The starting design is a 65-residue helical minibinder, modelled against the type II nicking enzyme V.XorIIP from Xanthomonas oryzae.

Target sequence: MTDRLSPERRRYLMQQVRSKNTRPEKAVRSLLHSIGYRFRLHRKDLPGTPDIVFPSRRLVLFVHGCFWHGHGCRIGQLPKSRLDYWSPKIEANRARDQRKEAALAAEGWRVAVVWQCELSDLGALEARLRNILDPS

Starting binder: MSAALEEFIRIVKNEPDDEKAADKILELAEKNGLGEDDLGRYSVKAAEAGLPKDKINKILDLIMQ

The binder's second helix lies along the target's N-terminal stretch, pairing acidic side chains with target arginines and resting on target L5, L13 and M14. Its third helix meets target G65 to W68, and its fourth reaches target Y85 and W86. All structures and binding changes here are computed, and none has been measured.

Binder E36 hydrogen-bonds to target V17 and W68, and binder D37 to the backbone of target C66, F67 and W68. Is swapping in E36S and D37N beneficial, detrimental or neutral?

Detrimental, by prediction. S36 keeps backbone bonds to both partners, but N37 bonds only to target W68. A carboxylate probably suits that run of backbone better than an amide, though either swap could be responsible.

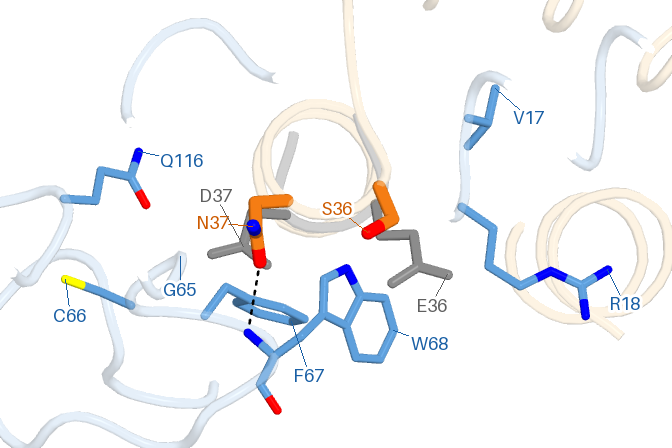
Binder E36S and D37N beside target V17 and G65 to W68, with old side chains gray, new ones orange and target residues blue. Here and below, any dashes link polar atoms that lie close in one sampled model; only those that persist from model to model count as bonds in the text.

Binder E30 forms a salt bridge with target R9 and touches L13, while binder L60 leans on target W86. If only improvements are worth making, does E30D with L60K qualify?

It doesn't; predicted binding goes down. The model cannot place this design reliably, so its contacts offer no explanation. Putting a charge against a tryptophan is one plausible cost.

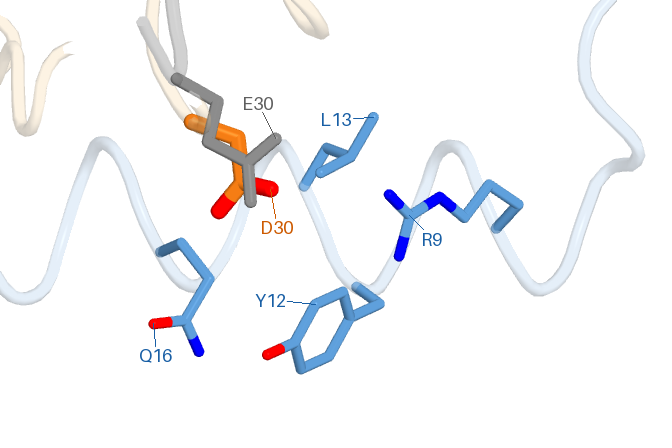
Binder E30D near target R9, L13 and Q16.

Binder L34 only grazes target V17 and R23. How is binding affected by L34K together with L60K, which again replaces the leucine against target W86?

Negatively, the model predicts, and again the placement is uncertain. The shared L60K is a suspect, but it is never tested alone.

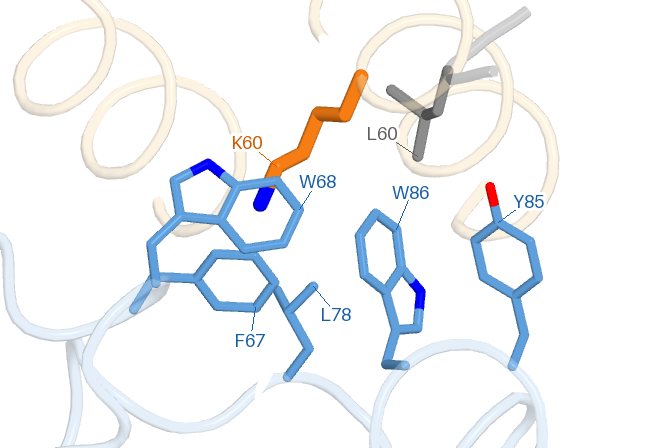
Binder L60K near target W68, Y85 and W86.

Binder D17 brushes target R4, and binder L26 nestles against target L5, L13 and M14. A colleague thinks D17Y with L26H binds more poorly than the best design so far. Does the model agree?

Yes, it predicts weaker binding and finds no dependable arrangement. Polar histidine may suit that greasy patch poorly, although the loss of the acid near target R4 could also matter.

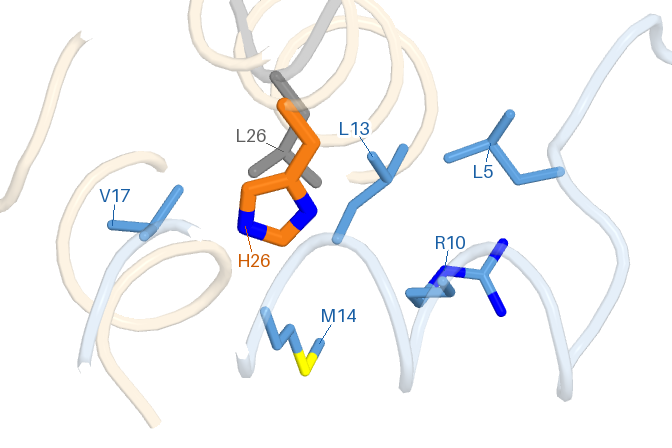
Binder L26H among target L5, L13 and M14.

Binder E48 has no consistent partner, and binder D61 just reaches target Y85. Which label fits E48L with D61E: beneficial, detrimental or neutral?

Neutral, as computed, so neither is kept. L48 settles against target P79, E61 stays marginal, and binder D37 loses its bond to target C66. The small gain and loss may cancel.

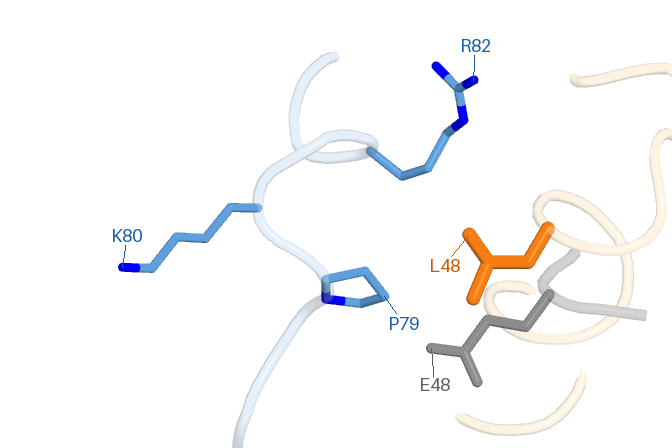
Binder E48L beside target P79, K80 and R82.

The backbone of binder G33 hydrogen-bonds to target R23, and binder N57 rests on target Y85. Would G33N with N57W earn a place on a budget reserved for stronger binders?

No; predicted binding is about flat, and the starting design stays. W57 spreads over target P79, R82 and W86, but N33 loses its partner, and binder D37 trades its bonds to target C66 and F67 for one to G65. The added surface seems to be offset by these losses.

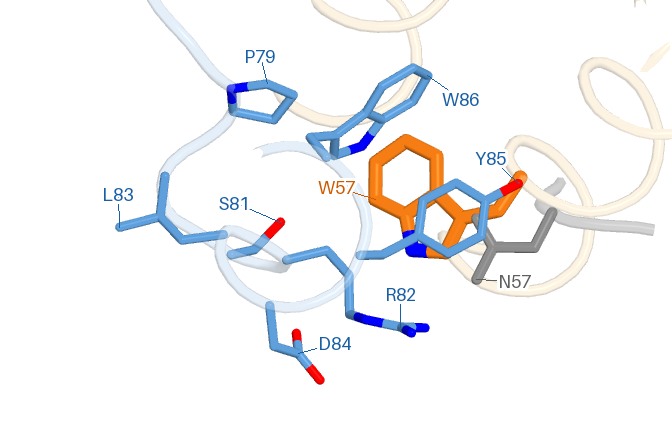
Binder N57W near target P79, R82, Y85 and W86.

Binder K20 lies against target R4, and binder N57 against target Y85. What do K20L and N57A do to binding?

They improve it in the model, and both are carried forward. Each new side chain keeps the old partner, while a few contacts elsewhere lapse. Leucine may help by removing a positive charge beside an arginine, and alanine may suit the helix better, but their effects cannot be separated.

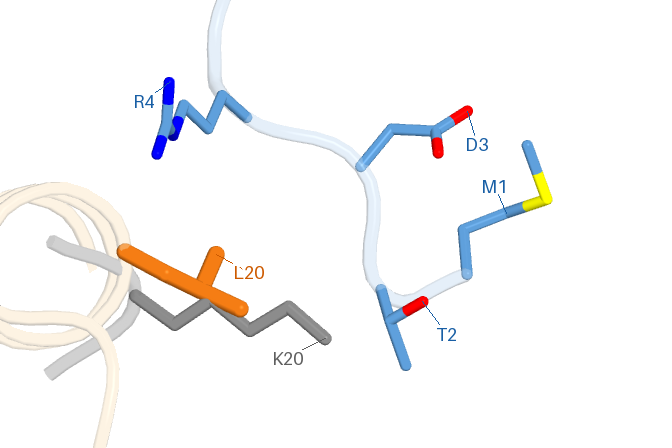
Binder K20L beside target M1 to R4.

Binder E30 contacts target R9 and L13, and binder G35 skims target V17. Is it true, as a colleague supposes, that E30V with G35A binds more poorly than the best design so far?

No, it is predicted to bind more strongly, and both swaps stay. V30 sits against target L13 and Q16, A35 meets target K20, and binder D37 regains the bond to target C66 that lapsed in the previous design. The salt bridge to target R9 appears dispensable, with nonpolar contact perhaps making up for it.

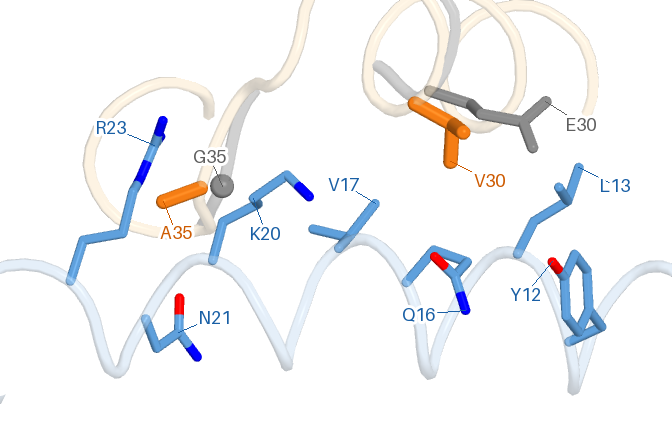
Binder E30V and G35A near target L13, Q16, V17 and K20.

Binder E19 forms a salt bridge with target R4, and binder E27 lightly contacts target L5 and L13. Is E19R with E27D beneficial, detrimental or neutral?

The prediction is detrimental. D27 finds target M1, while R19 lies against target R4 and R10, close to the latter's positive charge. Exchanging attraction for repulsion is the likeliest cause.

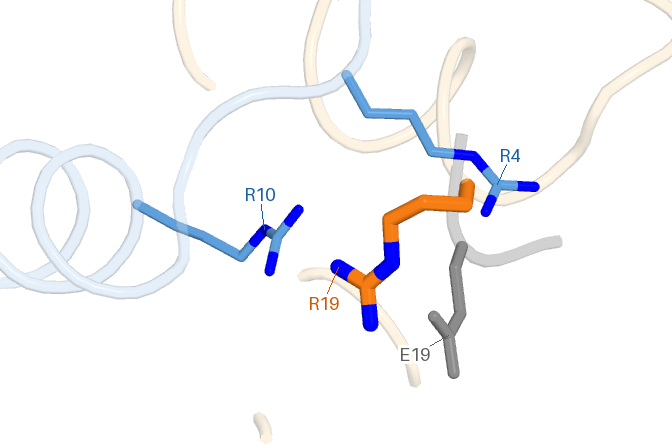
Binder E19R beside target R4 and R10.

Binder D38 now has no regular partner, and binder M64 rests on target W68. Does D38E with M64S qualify as an improvement?

It doesn't; modelled binding falls. E38 hardly reaches target Q116, and S64 leaves target W68, making only faint contact with M14. Serine is probably too small and polar to cover the ring as methionine does.

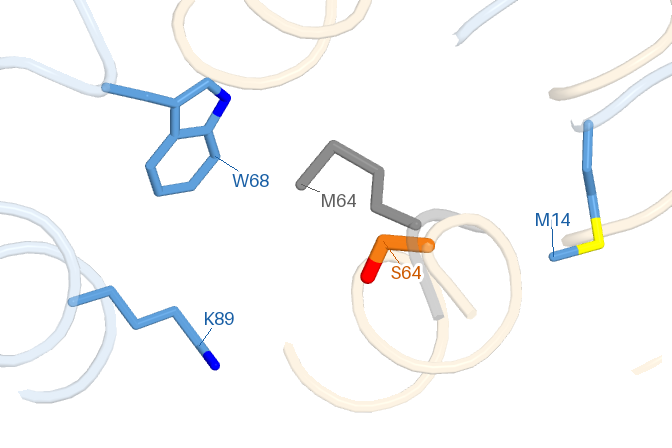
Binder M64S near target M14, W68 and K89.

Binder L26 now fits against target R10, L13 and M14, while binder L34 brushes target V17 and K20. How does binding respond to L26F with L34F?

Very negatively, according to the model. Both phenylalanines keep the old partners, and binder A35 loses target K20. The contacts don't explain so large a drop; the rings may crowd the interface or the binder's own fold.

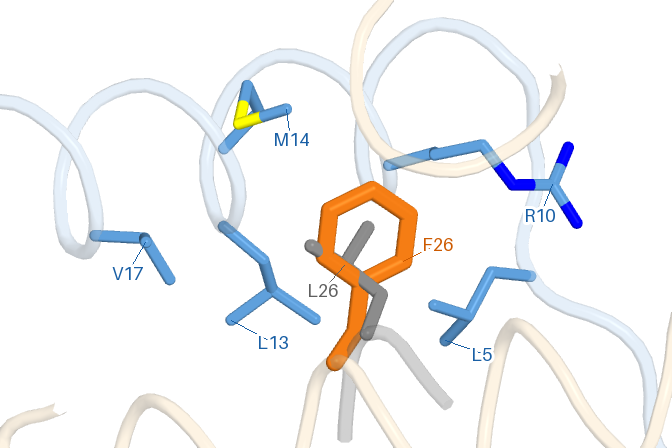
Binder L26F among target R10, L13 and M14.

Binder D23 hydrogen-bonds to the backbone of target L5 and forms a salt bridge with target R10. A colleague expects D23E to bind more poorly than the best design so far. Is that the prediction?

Yes, it is. E23 keeps both interactions and adds a salt bridge to target R4, though binder G33 loses its bond to target R23. The contacts give no clear reason, but the shorter acid may hold the helix in a better position.

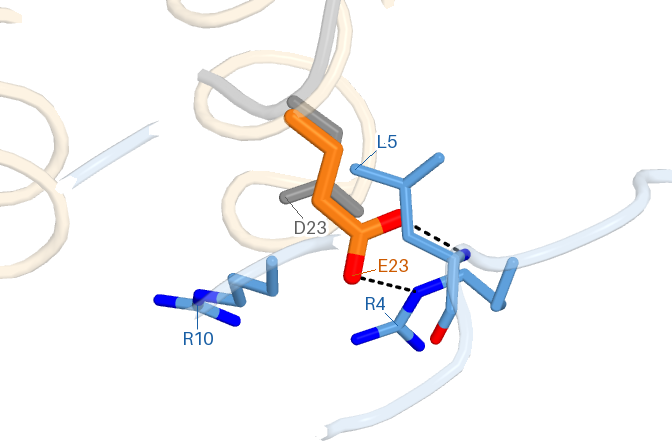
Binder D23E beside target R4, L5 and R10.

In the best design so far, binder D17 forms a salt bridge with target R4. Should D17W be labelled beneficial, detrimental or neutral?

Strongly detrimental, as modelled. W17 scarcely meets the arginine. With no second swap involved, this suggests that the acid matters, whether for its charge pairing or for the shape of its loop.

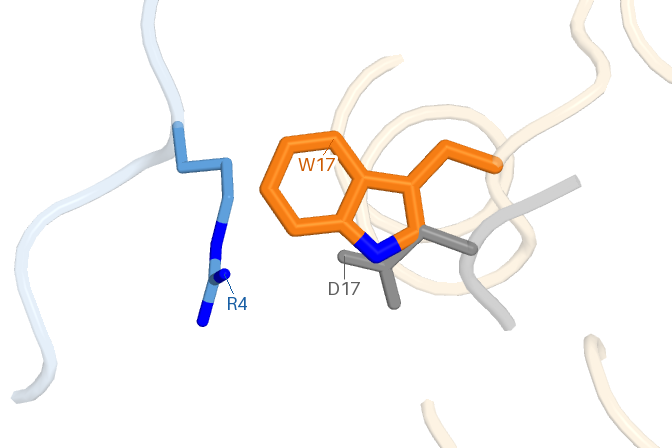
Binder D17W beside target R4.

Binder R41 lies on target F67, and binder E48 grazes target P79. If only gains in binding count, does R41T with E48K make the cut?

No; predicted binding drops sharply. T41 largely loses the ring, K48 remains peripheral, and binder E36 loses its bonds to target N21. Threonine is probably too short to cover target F67, and lysine adds positive charge near an already basic surface.

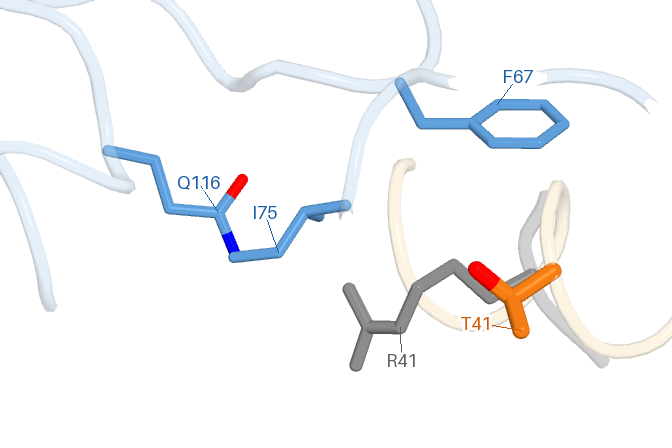
Binder R41T near target F67, I75 and Q116.

Binder E36 now bonds to target N21 through both side chain and backbone, and to target W68 through its backbone. How is binding affected by E36M?

Negatively, in the computation. M36 keeps the bond to target W68 and leans on V17, but lets go of N21. The site seems to prefer a side chain that can hydrogen-bond.

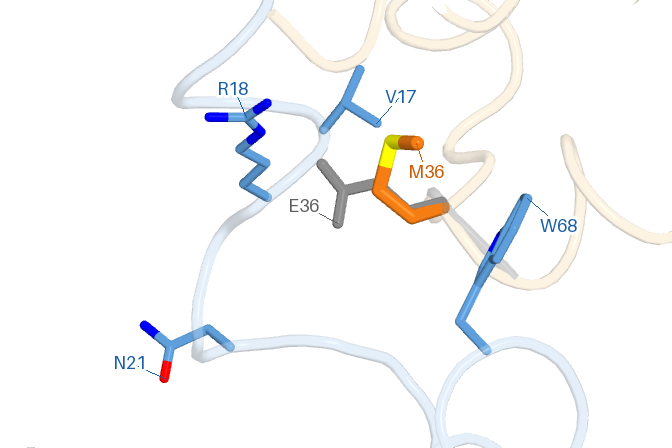
Binder E36M near target V17, N21 and W68.

Binder D37 bonds to the backbone of target C66, F67 and W68, and binder L60 now only skims target W68 and W86. Does D37N with L60S bind more poorly than the best design so far, as a colleague thinks?

Yes, far more poorly by prediction, with no trustworthy placement to inspect. Both designs containing D37N fare worse, which points to the carboxylate, but so do all those replacing binder L60.

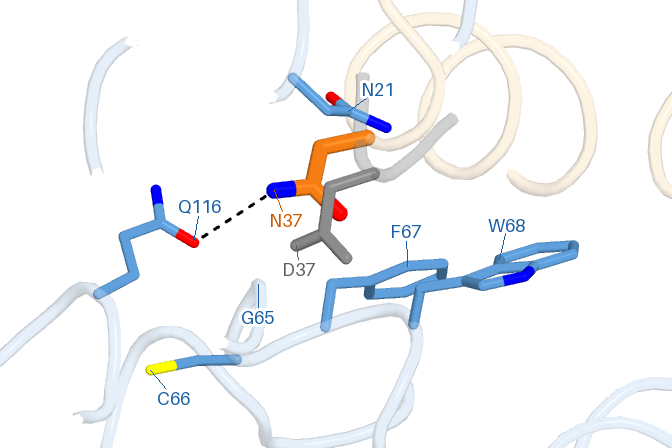
Binder D37N beside target G65 to W68.

Binder G40 sits at the edge of contact with target F67 and W68, as does binder I63 with target M14. Is G40Y with I63L beneficial, detrimental or neutral?

Markedly detrimental, the model says. Y40 presses on target W68 and L63 stays marginal, while binder E36 and D37 lose hydrogen bonds to target N21, W68 and C66. A bulky ring in place of glycine may wedge the surfaces apart.

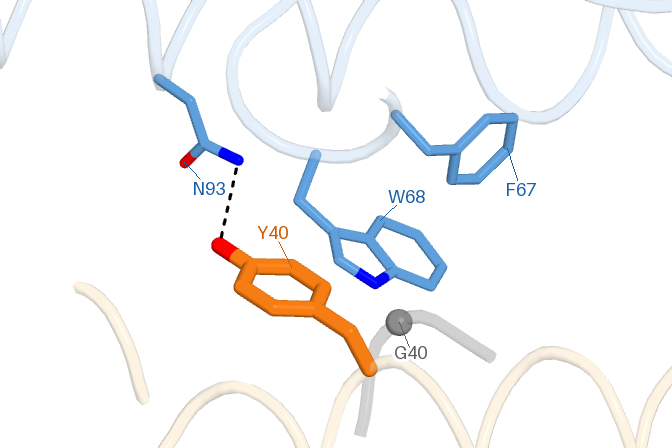
Binder G40Y near target F67, W68 and N93.

Binder L20 rests against target T2 and R4, and binder E36 bonds to target N21 and W68. On a budget for improvements only, does L20S with E36N qualify?

It doesn't; computed binding goes down. S20 nearly loses both partners, and N36 keeps the backbone bonds but not the side-chain bond to target N21. Both replacements may simply be too short.

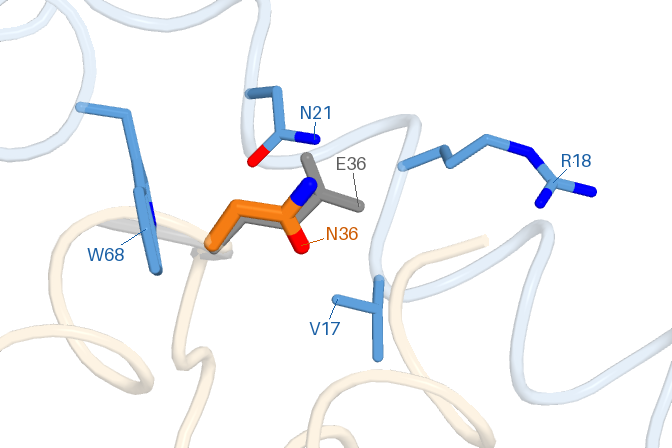
Binder E36N near target V17, N21 and W68.

Binder K53 makes only glancing contact with target S81. What does K53F do to binding?

It raises predicted binding, and the swap is kept. F53 lies against target R82, Y85 and W86, and binder D54 gains a salt bridge to target R82. Binder E36 shifts from target N21 toward V17, so the N21 bonds are evidently not essential. The ring probably helps by covering an aromatic patch while removing a positive charge near an arginine.

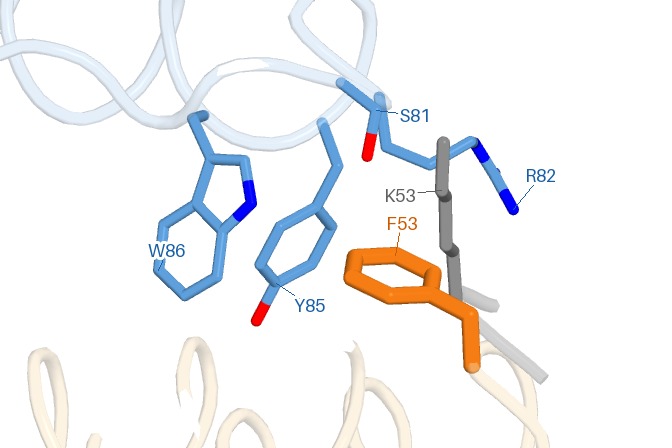
Binder K53F beside target S81, R82, Y85 and W86.

The best design overall carries K20L, E30V, G35A, K53F and N57A. It is predicted to bind far better than the start, with a confidently modelled interface.

Final binder: MSAALEEFIRIVKNEPDDELAADKILELAVKNGLAEDDLGRYSVKAAEAGLPFDKIAKILDLIMQ

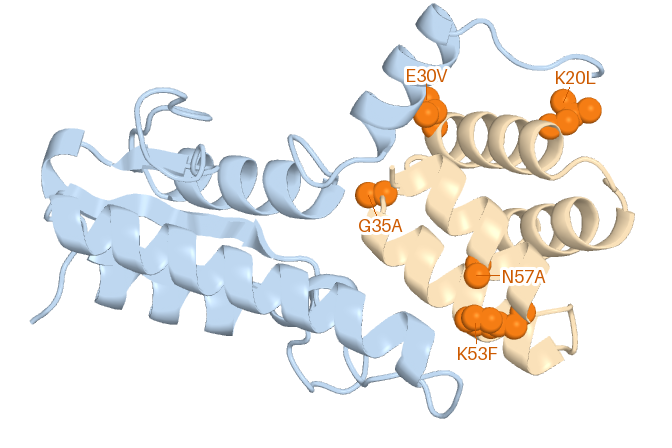
The whole final complex, with the target pale blue, the binder pale orange and side chains that differ from the start shown as orange spheres.

What does this target want from a binder? Around target R4 and R10, the predictions favor acids at binder positions 17, 19 and 23, with aspartate preferred at 23 and leucine beside them at 20. Against target L13 and M14, they favor modest aliphatic side chains, L26 and V30. At target G65 to W68, they favor binder E36 and D37 for hydrogen bonds, room at G40, and the long side chains of R41 and M64 over the rings. At target Y85 and W86, they favor binder F53 with A57 and L60.

They disfavor positive charge near the target's arginines, polar replacements on nonpolar patches, and rings at binder positions 17, 26 and 40. Only the preferences at 17, 23, 36 and 53 rest on single swaps; the rest are inferred from pairs.